Designing a minibinder against an Azorhizobium DUF2267 protein

Our target is a DUF2267 domain-containing protein from the bacterium Azorhizobium. The site we are looking at is almost entirely helical, a stretch of methionines, valines and leucines interspersed with charged side chains.

Here is the target sequence: MEPLTDRLMARVGLSEAQARSAVRVLSTFLNTEAPPPTRARLHAVLPDLAPATGSGEPEADGDGTSHFGGMARLMRVADRLMAEGLSMIEVQATVREVVAYARETAGDATVDEIVTAIPGLRHAL

And here is the starting binder, a helical protein of 63 residues: SLEATLRRLRREMRRSMRAFERMLREAPGDRRKRRMYAGRYLAYSIAVEIVAGRVREERRERQ

Co-folded model of the target and the binder:
């Protein structure tokens, strides 16, 4: 299986530093927003989107249903990606390739279930 | 329909990108607005990719 960082470098054209940062930012977002059962599922089926080892997991407010919290965090994700030098075109391409990676690795049904369980992503639909 | 939804989301994504570009020209250095517009674009980009996958899945099920 192609590592996600290699995929972003090859298919989006990100530098190694950009690709590592994008994966870190996106995995942090997913693991912060995901309720515990969904987080466990992410770790099991999407290893490149599992959090890196570390004790510094951000404290979720425990409000997986909060629309304001999820959208505010998504805005911070976008801001962080652009701070790493990604253009808006590269941000869109990164999203496309991360979703494609997830569907190829875990299957369409699993990806849909995970996205539905993450409040910030559910409301984008 | 799911296909109609996808067409609408793509239009909104393109509209949000143009709004972001306009914001950058008209309010350079306004980090709060930059974050808000970039976040909106990211949200539509995610929605487009998720719904596009659902359209493909629906088409396979009908074959």
């Amino acid at each position: 299986m192609e590592p996600l960082t290699d995929r972003l470098m090859a298919r989006v054209g990100l530098s190694e530093a950009q690709a590592r940062s994008a994966v870190r930012v996106l995995s942090t977002f997913l693991n912060t927003e995901a309720p515990p059962p969904t987080r466990a599922r992410l770790h099991a089926v999407l290893p490149d989107l599992a959090p890196a080892t570390g004790s510094g997991e951000p404290e979720a407010d425990g409000d997986g249903t909060s629309h304001f919290g999820g959208m505010a965090r998504l805005m911070r994700v976008a801001d962080r990606l652009m701070a790493e030098g990604l253009s808006m075109i590269e941000v869109q391409a990164t999203v496309r390739e991360v979703v494609a990676y997830a569907r190829e690795t875990a299957g369409d049904a699993t990806v849909d279930e995970i996205v539905t369980a993450i409040p910030g992503l559910r409301h984008a639909l | 329909s799911l296909e109609a939804t996808l067409r609408r989301l793509r239009r909104e994504m393109r509209r949000s990108m143009r709004a972001f570009e306009r914001m950058l020209r008209e309010a350079p250095g306004d980090r709060r607005k930059r974050r808000m517009y970039a976040g909106r674009y990211l949200a539509y980009s995610i929605a487009v990719e998720i719904v596009a996958g659902r359209v493909r899945e629906e088409r396979r099920e009908r074959q």

Every structure and every shift in binding we discuss comes from a computer model judging predicted interfaces, not from measurement. Each round makes one or two replacements in the parent, the best design so far, and only an improvement is carried forward. Replacements are always in the binder, and residues numbered 71 or higher always belong to the target.

1. We begin with R34F and E57D, and computed binding goes down sharply. The binder's R34 forms a salt bridge with target D79, which phenylalanine trades for contact with M82. The shorter acid at 57 moves clear of the target's D112 but stays near the like charge of D108. The lost bridge is a plausible cost, though we cannot separate the replacements.

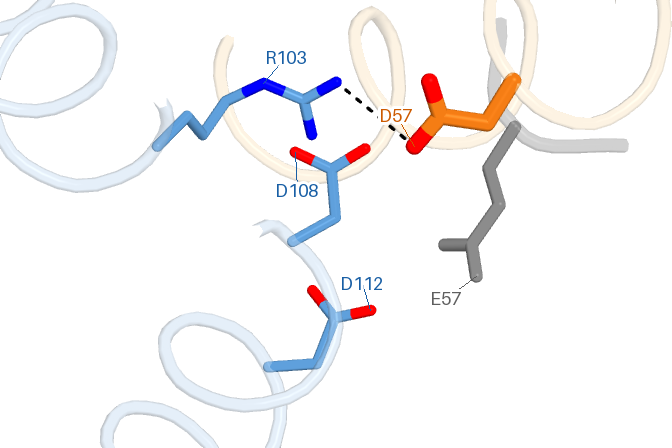
E57D near target R103, D108 and D112, with the old side chain in gray, the new one in orange and target residues in blue. Throughout, dashed lines are the polar contacts of just the one model drawn; a bond that most other predictions lack is treated as absent in the text.

2. A38L with A47L is predicted to impair binding. Both leucines reach more of the target: L38 adds A78 and M82 to its M88 contact, and L47 adds L125 to A124. Elsewhere, binder R35 leaves M75 and R60 loses its salt bridge with D108, so the extra bulk may shift how the helix sits.

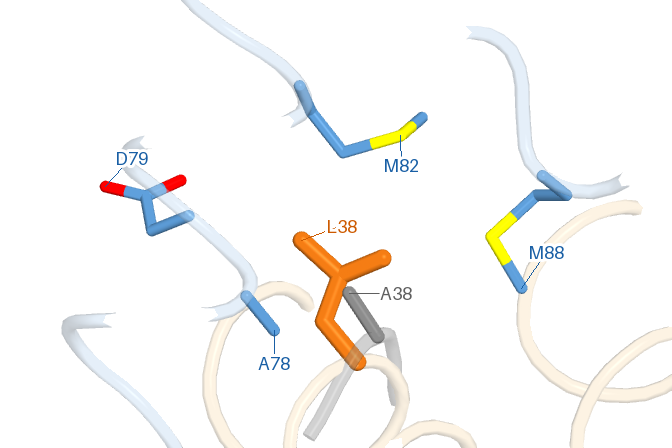
A38L among target A78, D79, M82 and M88.

3. Next come R34M and L42H, a pair predicted to be very harmful. The model cannot place this variant reliably, so we have only the old contacts to reason from. Methionine cannot make the salt bridge to target D79, and a polar histidine probably suits the greasy patch of L74, V77 and A78 less well than leucine.

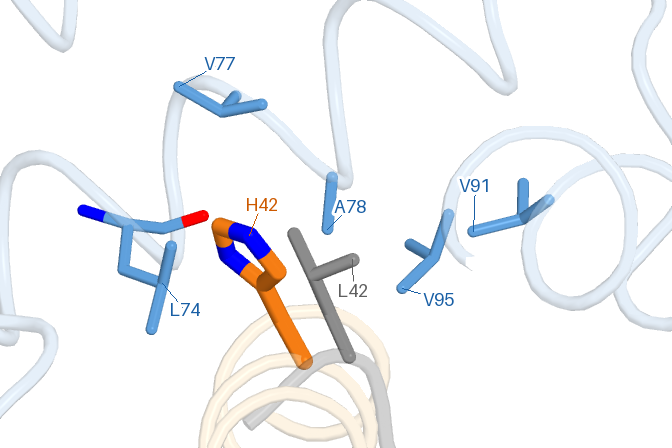
L42H laid onto the parent's pose, beside target L74, V77, A78, V91 and V95.

4. With M36F alone, computed binding goes down. The methionine only grazes target M75, whereas the ring rests against it. Binder S45 also picks up Q92, while A47 loses A124. That exchange does not clearly explain the decline.

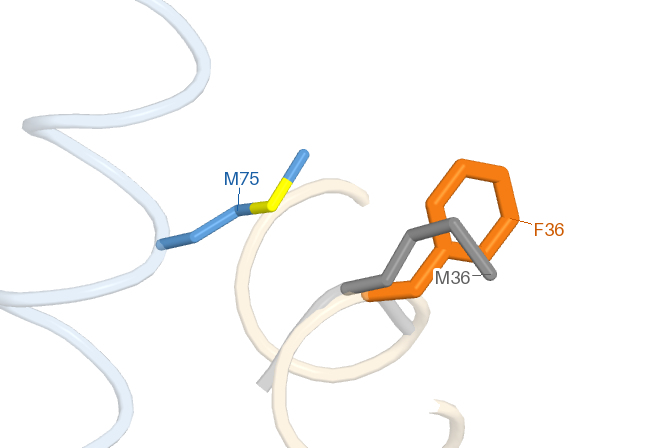
M36F next to target M75.

5. M13R and R35M together are predicted to improve binding. Position 13 makes only glancing contact with target Q92, before and after. At 35, methionine keeps the contacts with M75 and D79 and adds R76, plausibly because a neutral chain lies beside that arginine more comfortably than another positive charge. Neither replacement can claim the credit alone, and both pass into the new parent.

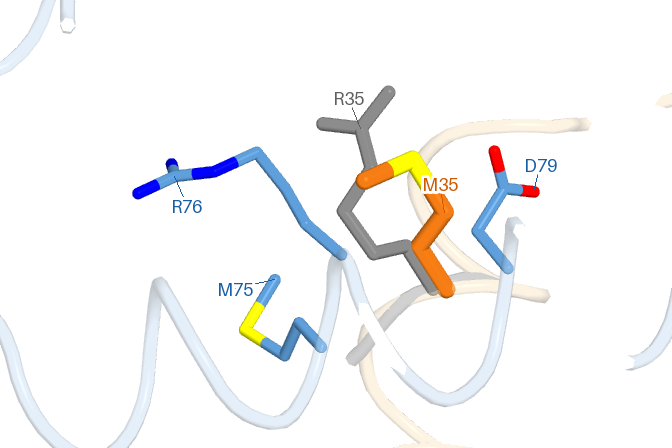
R35M with target M75, R76 and D79.

6. Now we take F20Y and E49K, and computed binding drops steeply. No dependable arrangement of the complex emerges. In the parent, F20 lies against target M82 and M88, and E49 against V95, R96 and V99. A hydroxyl among methionines could be costly, as could a positive charge beside R96.

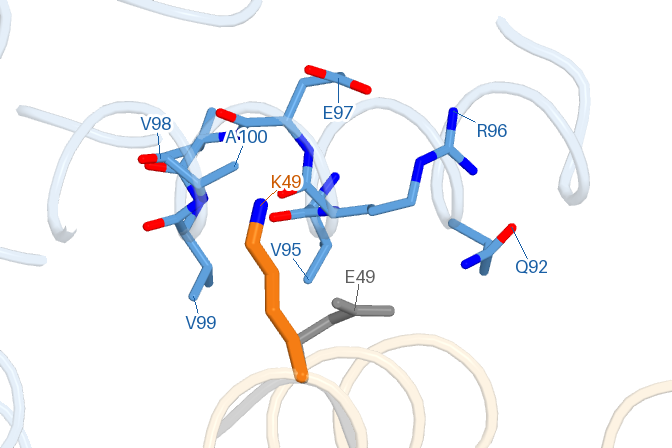
E49K laid onto the parent's pose, near target Q92, V95, R96 and V99.

7. R34Y is predicted to impair binding severely. In this parent, R34 both pairs with target D79 and leans on M82, and tyrosine keeps only the latter. Binder M35 also loses M75, and I50 loses V99. Every variant so far that removes R34 fares badly, which suggests that its positive charge matters.

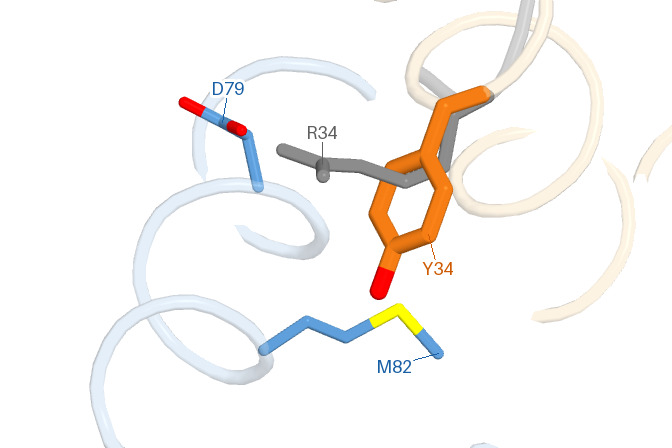
R34Y beside target D79 and M82.

8. When A47L is made by itself, computed binding goes down. Alanine just brushes target A124 and L125, while leucine presses against both and against L121. Meanwhile, binder E49 loses V95 and I50 loses L125. The larger residue seems to gain its contacts at its neighbours' expense.

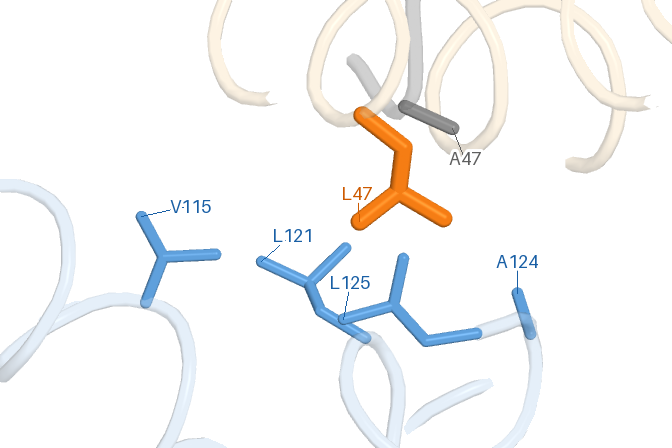
A47L among target V115, L121, A124 and L125.

9. The replacement E49L is predicted to be very harmful. Leucine keeps the glutamate's contacts with target V95 and R96 but loses V99. Binder I50 loses V99 too, along with its backbone hydrogen bond to R103, and L42 shifts from V77 to V91 and V95. Perhaps an acid near R96 helps hold the helix in register.

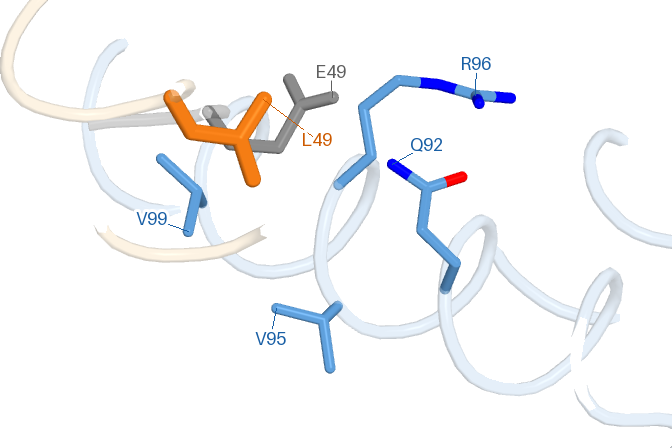
E49L facing target Q92, V95, R96 and V99.

10. Combining M35H with I50Y lowers computed binding. Histidine hydrogen-bonds to target D79 but gives up M75 and R76, and tyrosine hydrogen-bonds to D112 but gives up V99. Binder R31 also loses a salt bridge to D79, and A38 leaves M88. The new hydrogen bonds apparently do not repay those losses.

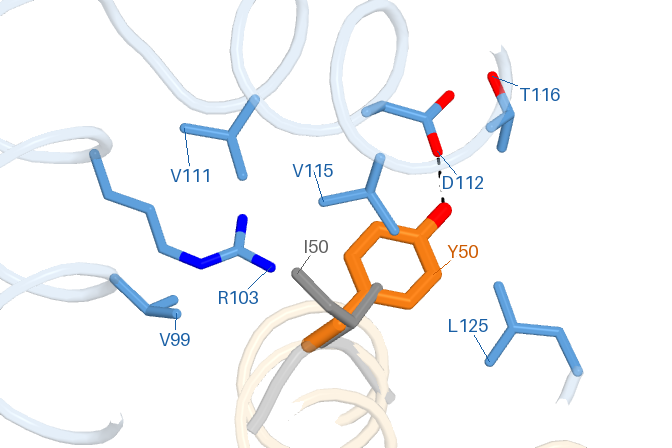
I50Y surrounded by target V99, R103, D112, V115 and L125.

11. For M35Y, computed binding goes down a long way. Like histidine, tyrosine hydrogen-bonds to target D79 and abandons M75 and R76, and again the salt bridge from binder R31 disappears. We might infer that a polar ring here competes for D79 while fitting the surface less well than a flexible methionine.

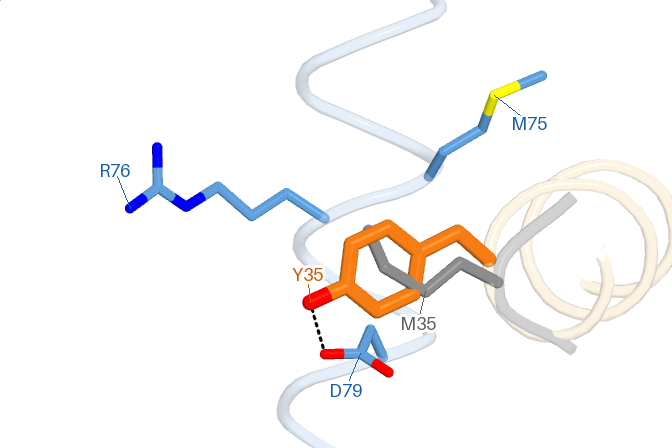
M35Y alongside target M75, R76 and D79.

12. R31M and M36D are predicted to impair binding greatly. Position 31 goes from a salt bridge with target D79 to no lasting contact, and the new aspartate settles against M75, which methionine only skimmed. Binder Y41 gains a hydrogen bond to Q92 and A43 reaches M71, while M17 leaves M88. Either the lost bridge or a charge against nonpolar M75 could be responsible.

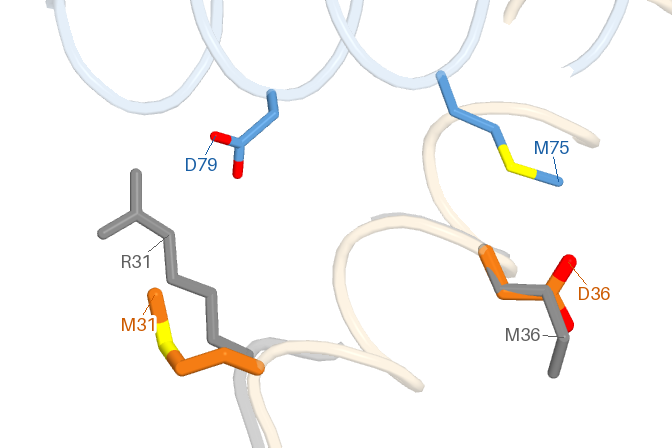
M36D and R31M with target M75 and D79.

13. With Y41F, computed binding goes up. The ring stays against target M88 and Q92 and now reaches V91, while binder S45 comes into contact with V95. Only a hydroxyl has been removed, so the likely explanation is that a wholly nonpolar ring settles better into this largely hydrophobic spot. F41 joins the parent.

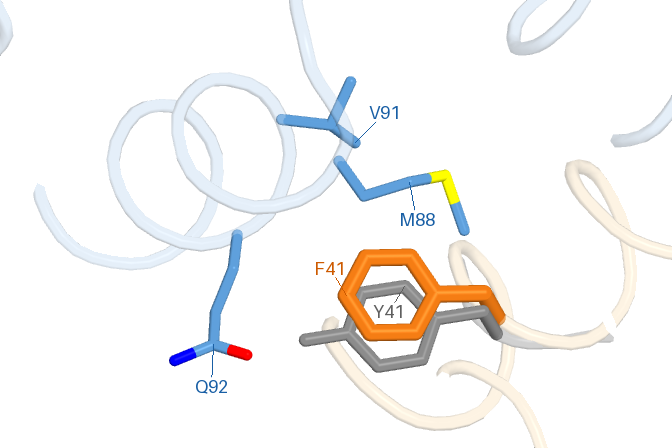
Y41F beside target M88, V91 and Q92.

14. M36H plus A38M is predicted to be harmful. Position 36 remains at the fringe of target M75. At 38, where alanine meets M82, methionine spreads over A78, M82, M88 and V91. The contacts show no obvious penalty, although this echoes round 2, where a larger residue at 38 also accompanies a decline.

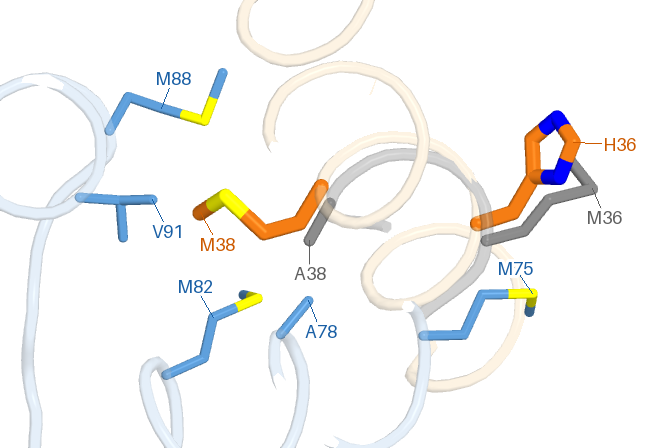
A38M and M36H with target M75, A78, M82, M88 and V91.

15. M35I is predicted to be harmless, leaving binding about the same. Isoleucine loses target R76 but holds M75 and D79. Set beside histidine and tyrosine, this suggests that a nonpolar chain on M75 matters more than reaching R76. The parent keeps M35.

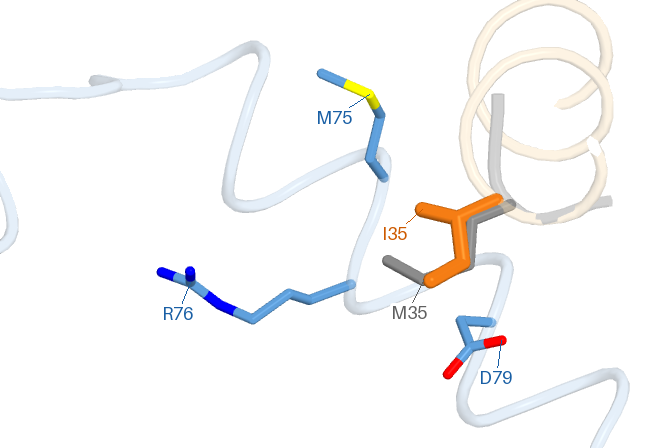
M35I near target M75, R76 and D79.

16. S45G and E57D send computed binding far down. Glycine all but loses the serine's contact with target V95, and binder L42 loses L74. The aspartate now lies against D108, acid against acid. Glycine also tends to destabilize helices, so either replacement could contribute.

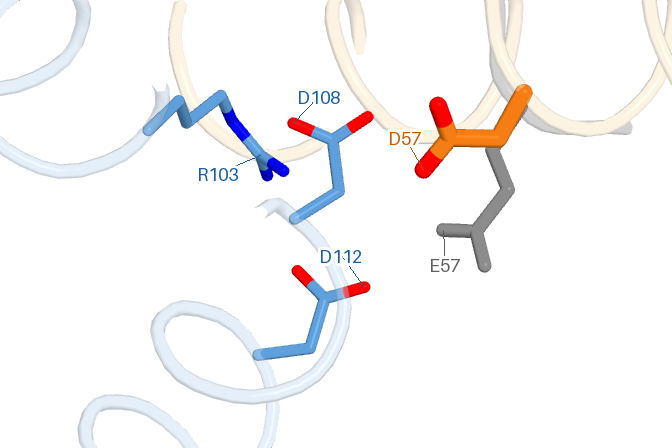
E57D with target R103, D108 and D112.

17. We turn to E49W, which is predicted to weaken binding drastically. The model finds no placement it can trust, so the new contacts are unknown. The indole may be too large for the glutamate's place along target V95, R96 and V99, and, like leucine and lysine, it removes the negative charge.

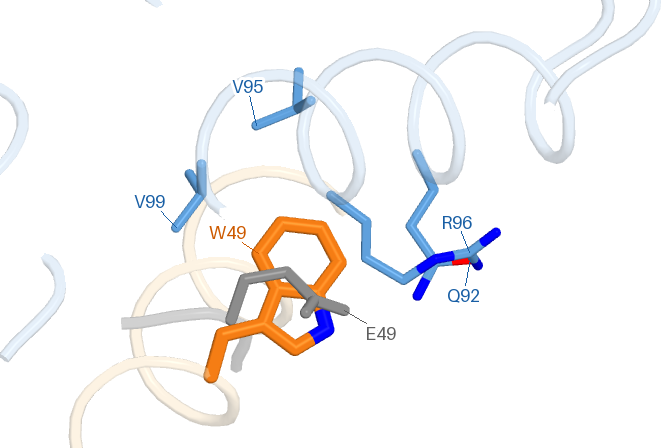
E49W and target Q92, V95, R96 and V99.

18. M17L together with M36F is predicted to be helpful. Leucine keeps target M88 and lets go of I89, F36 only skims M71 and M75, and binder R34 gains contact with M82. M36F alone is unfavourable in round 4, but on a different parent, so we cannot assign the gain, and the contacts say little about it. Both replacements are carried forward.

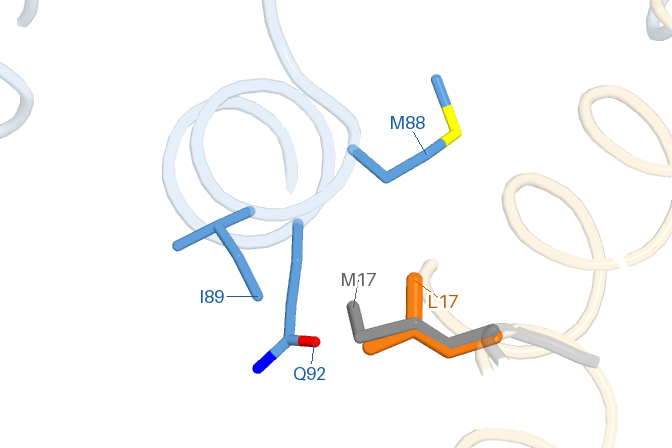
M17L next to target M88, I89 and Q92.

19. With F20N, computed binding falls sharply. Phenylalanine spans target M82 and M88, whereas the small, polar asparagine reaches only M88. Binder R34 and A38 lose M82 as well, suggesting that the ring holds together a cluster around that methionine.

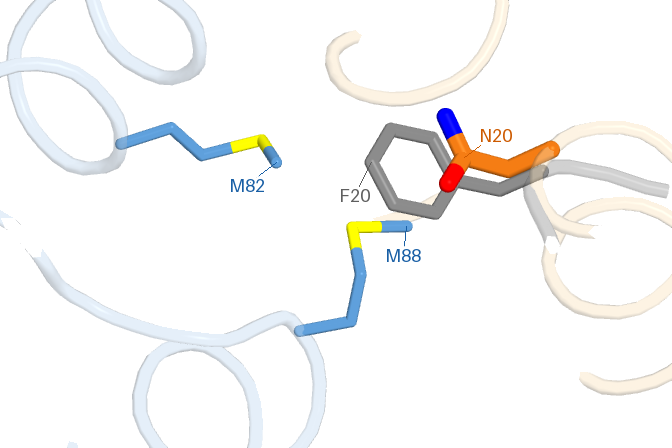
F20N beside target M82 and M88.

The best design is therefore the one from round 18, carrying M13R, M17L, R35M, M36F and Y41F, and it is predicted to bind far better than the start.

Its sequence is: SLEATLRRLRRERRRSLRAFERMLREAPGDRRKRMFYAGRFLAYSIAVEIVAGRVREERRERQ

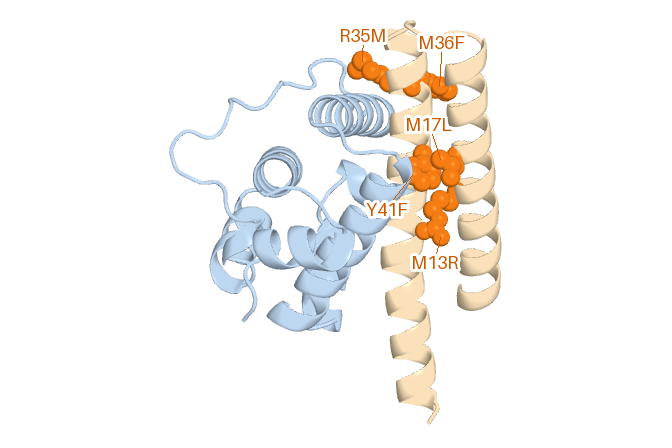
The whole final complex, with the target in pale blue, the binder in pale orange and side chains that differ from the start as orange spheres.

So what does this target want? The predictions favor a nonpolar centre, mostly on the binder's second helix. Phenylalanine at 20 covers target M82 and M88, and phenylalanine does better than tyrosine at 41, with L17 also on M88. Binder L42, I46 and I50 extend that surface over L74, V95, L121 and L125, though none is tested alone. At 35, methionine or isoleucine suits target M75.

Around that centre, the predictions favor complementary charges: arginines at 31 and 34 for target D79, and glutamate at 49 beside R96. Binder R54 and R60 form salt bridges with D112 and D108, but are never varied. The things to avoid are removing the charge at 34 or 49, a polar ring at 35, a small polar residue at 20 and added bulk at 47. Bulk at 38, glycine at 45 and aspartate at 57 also look unfavourable, though that evidence comes only from paired replacements.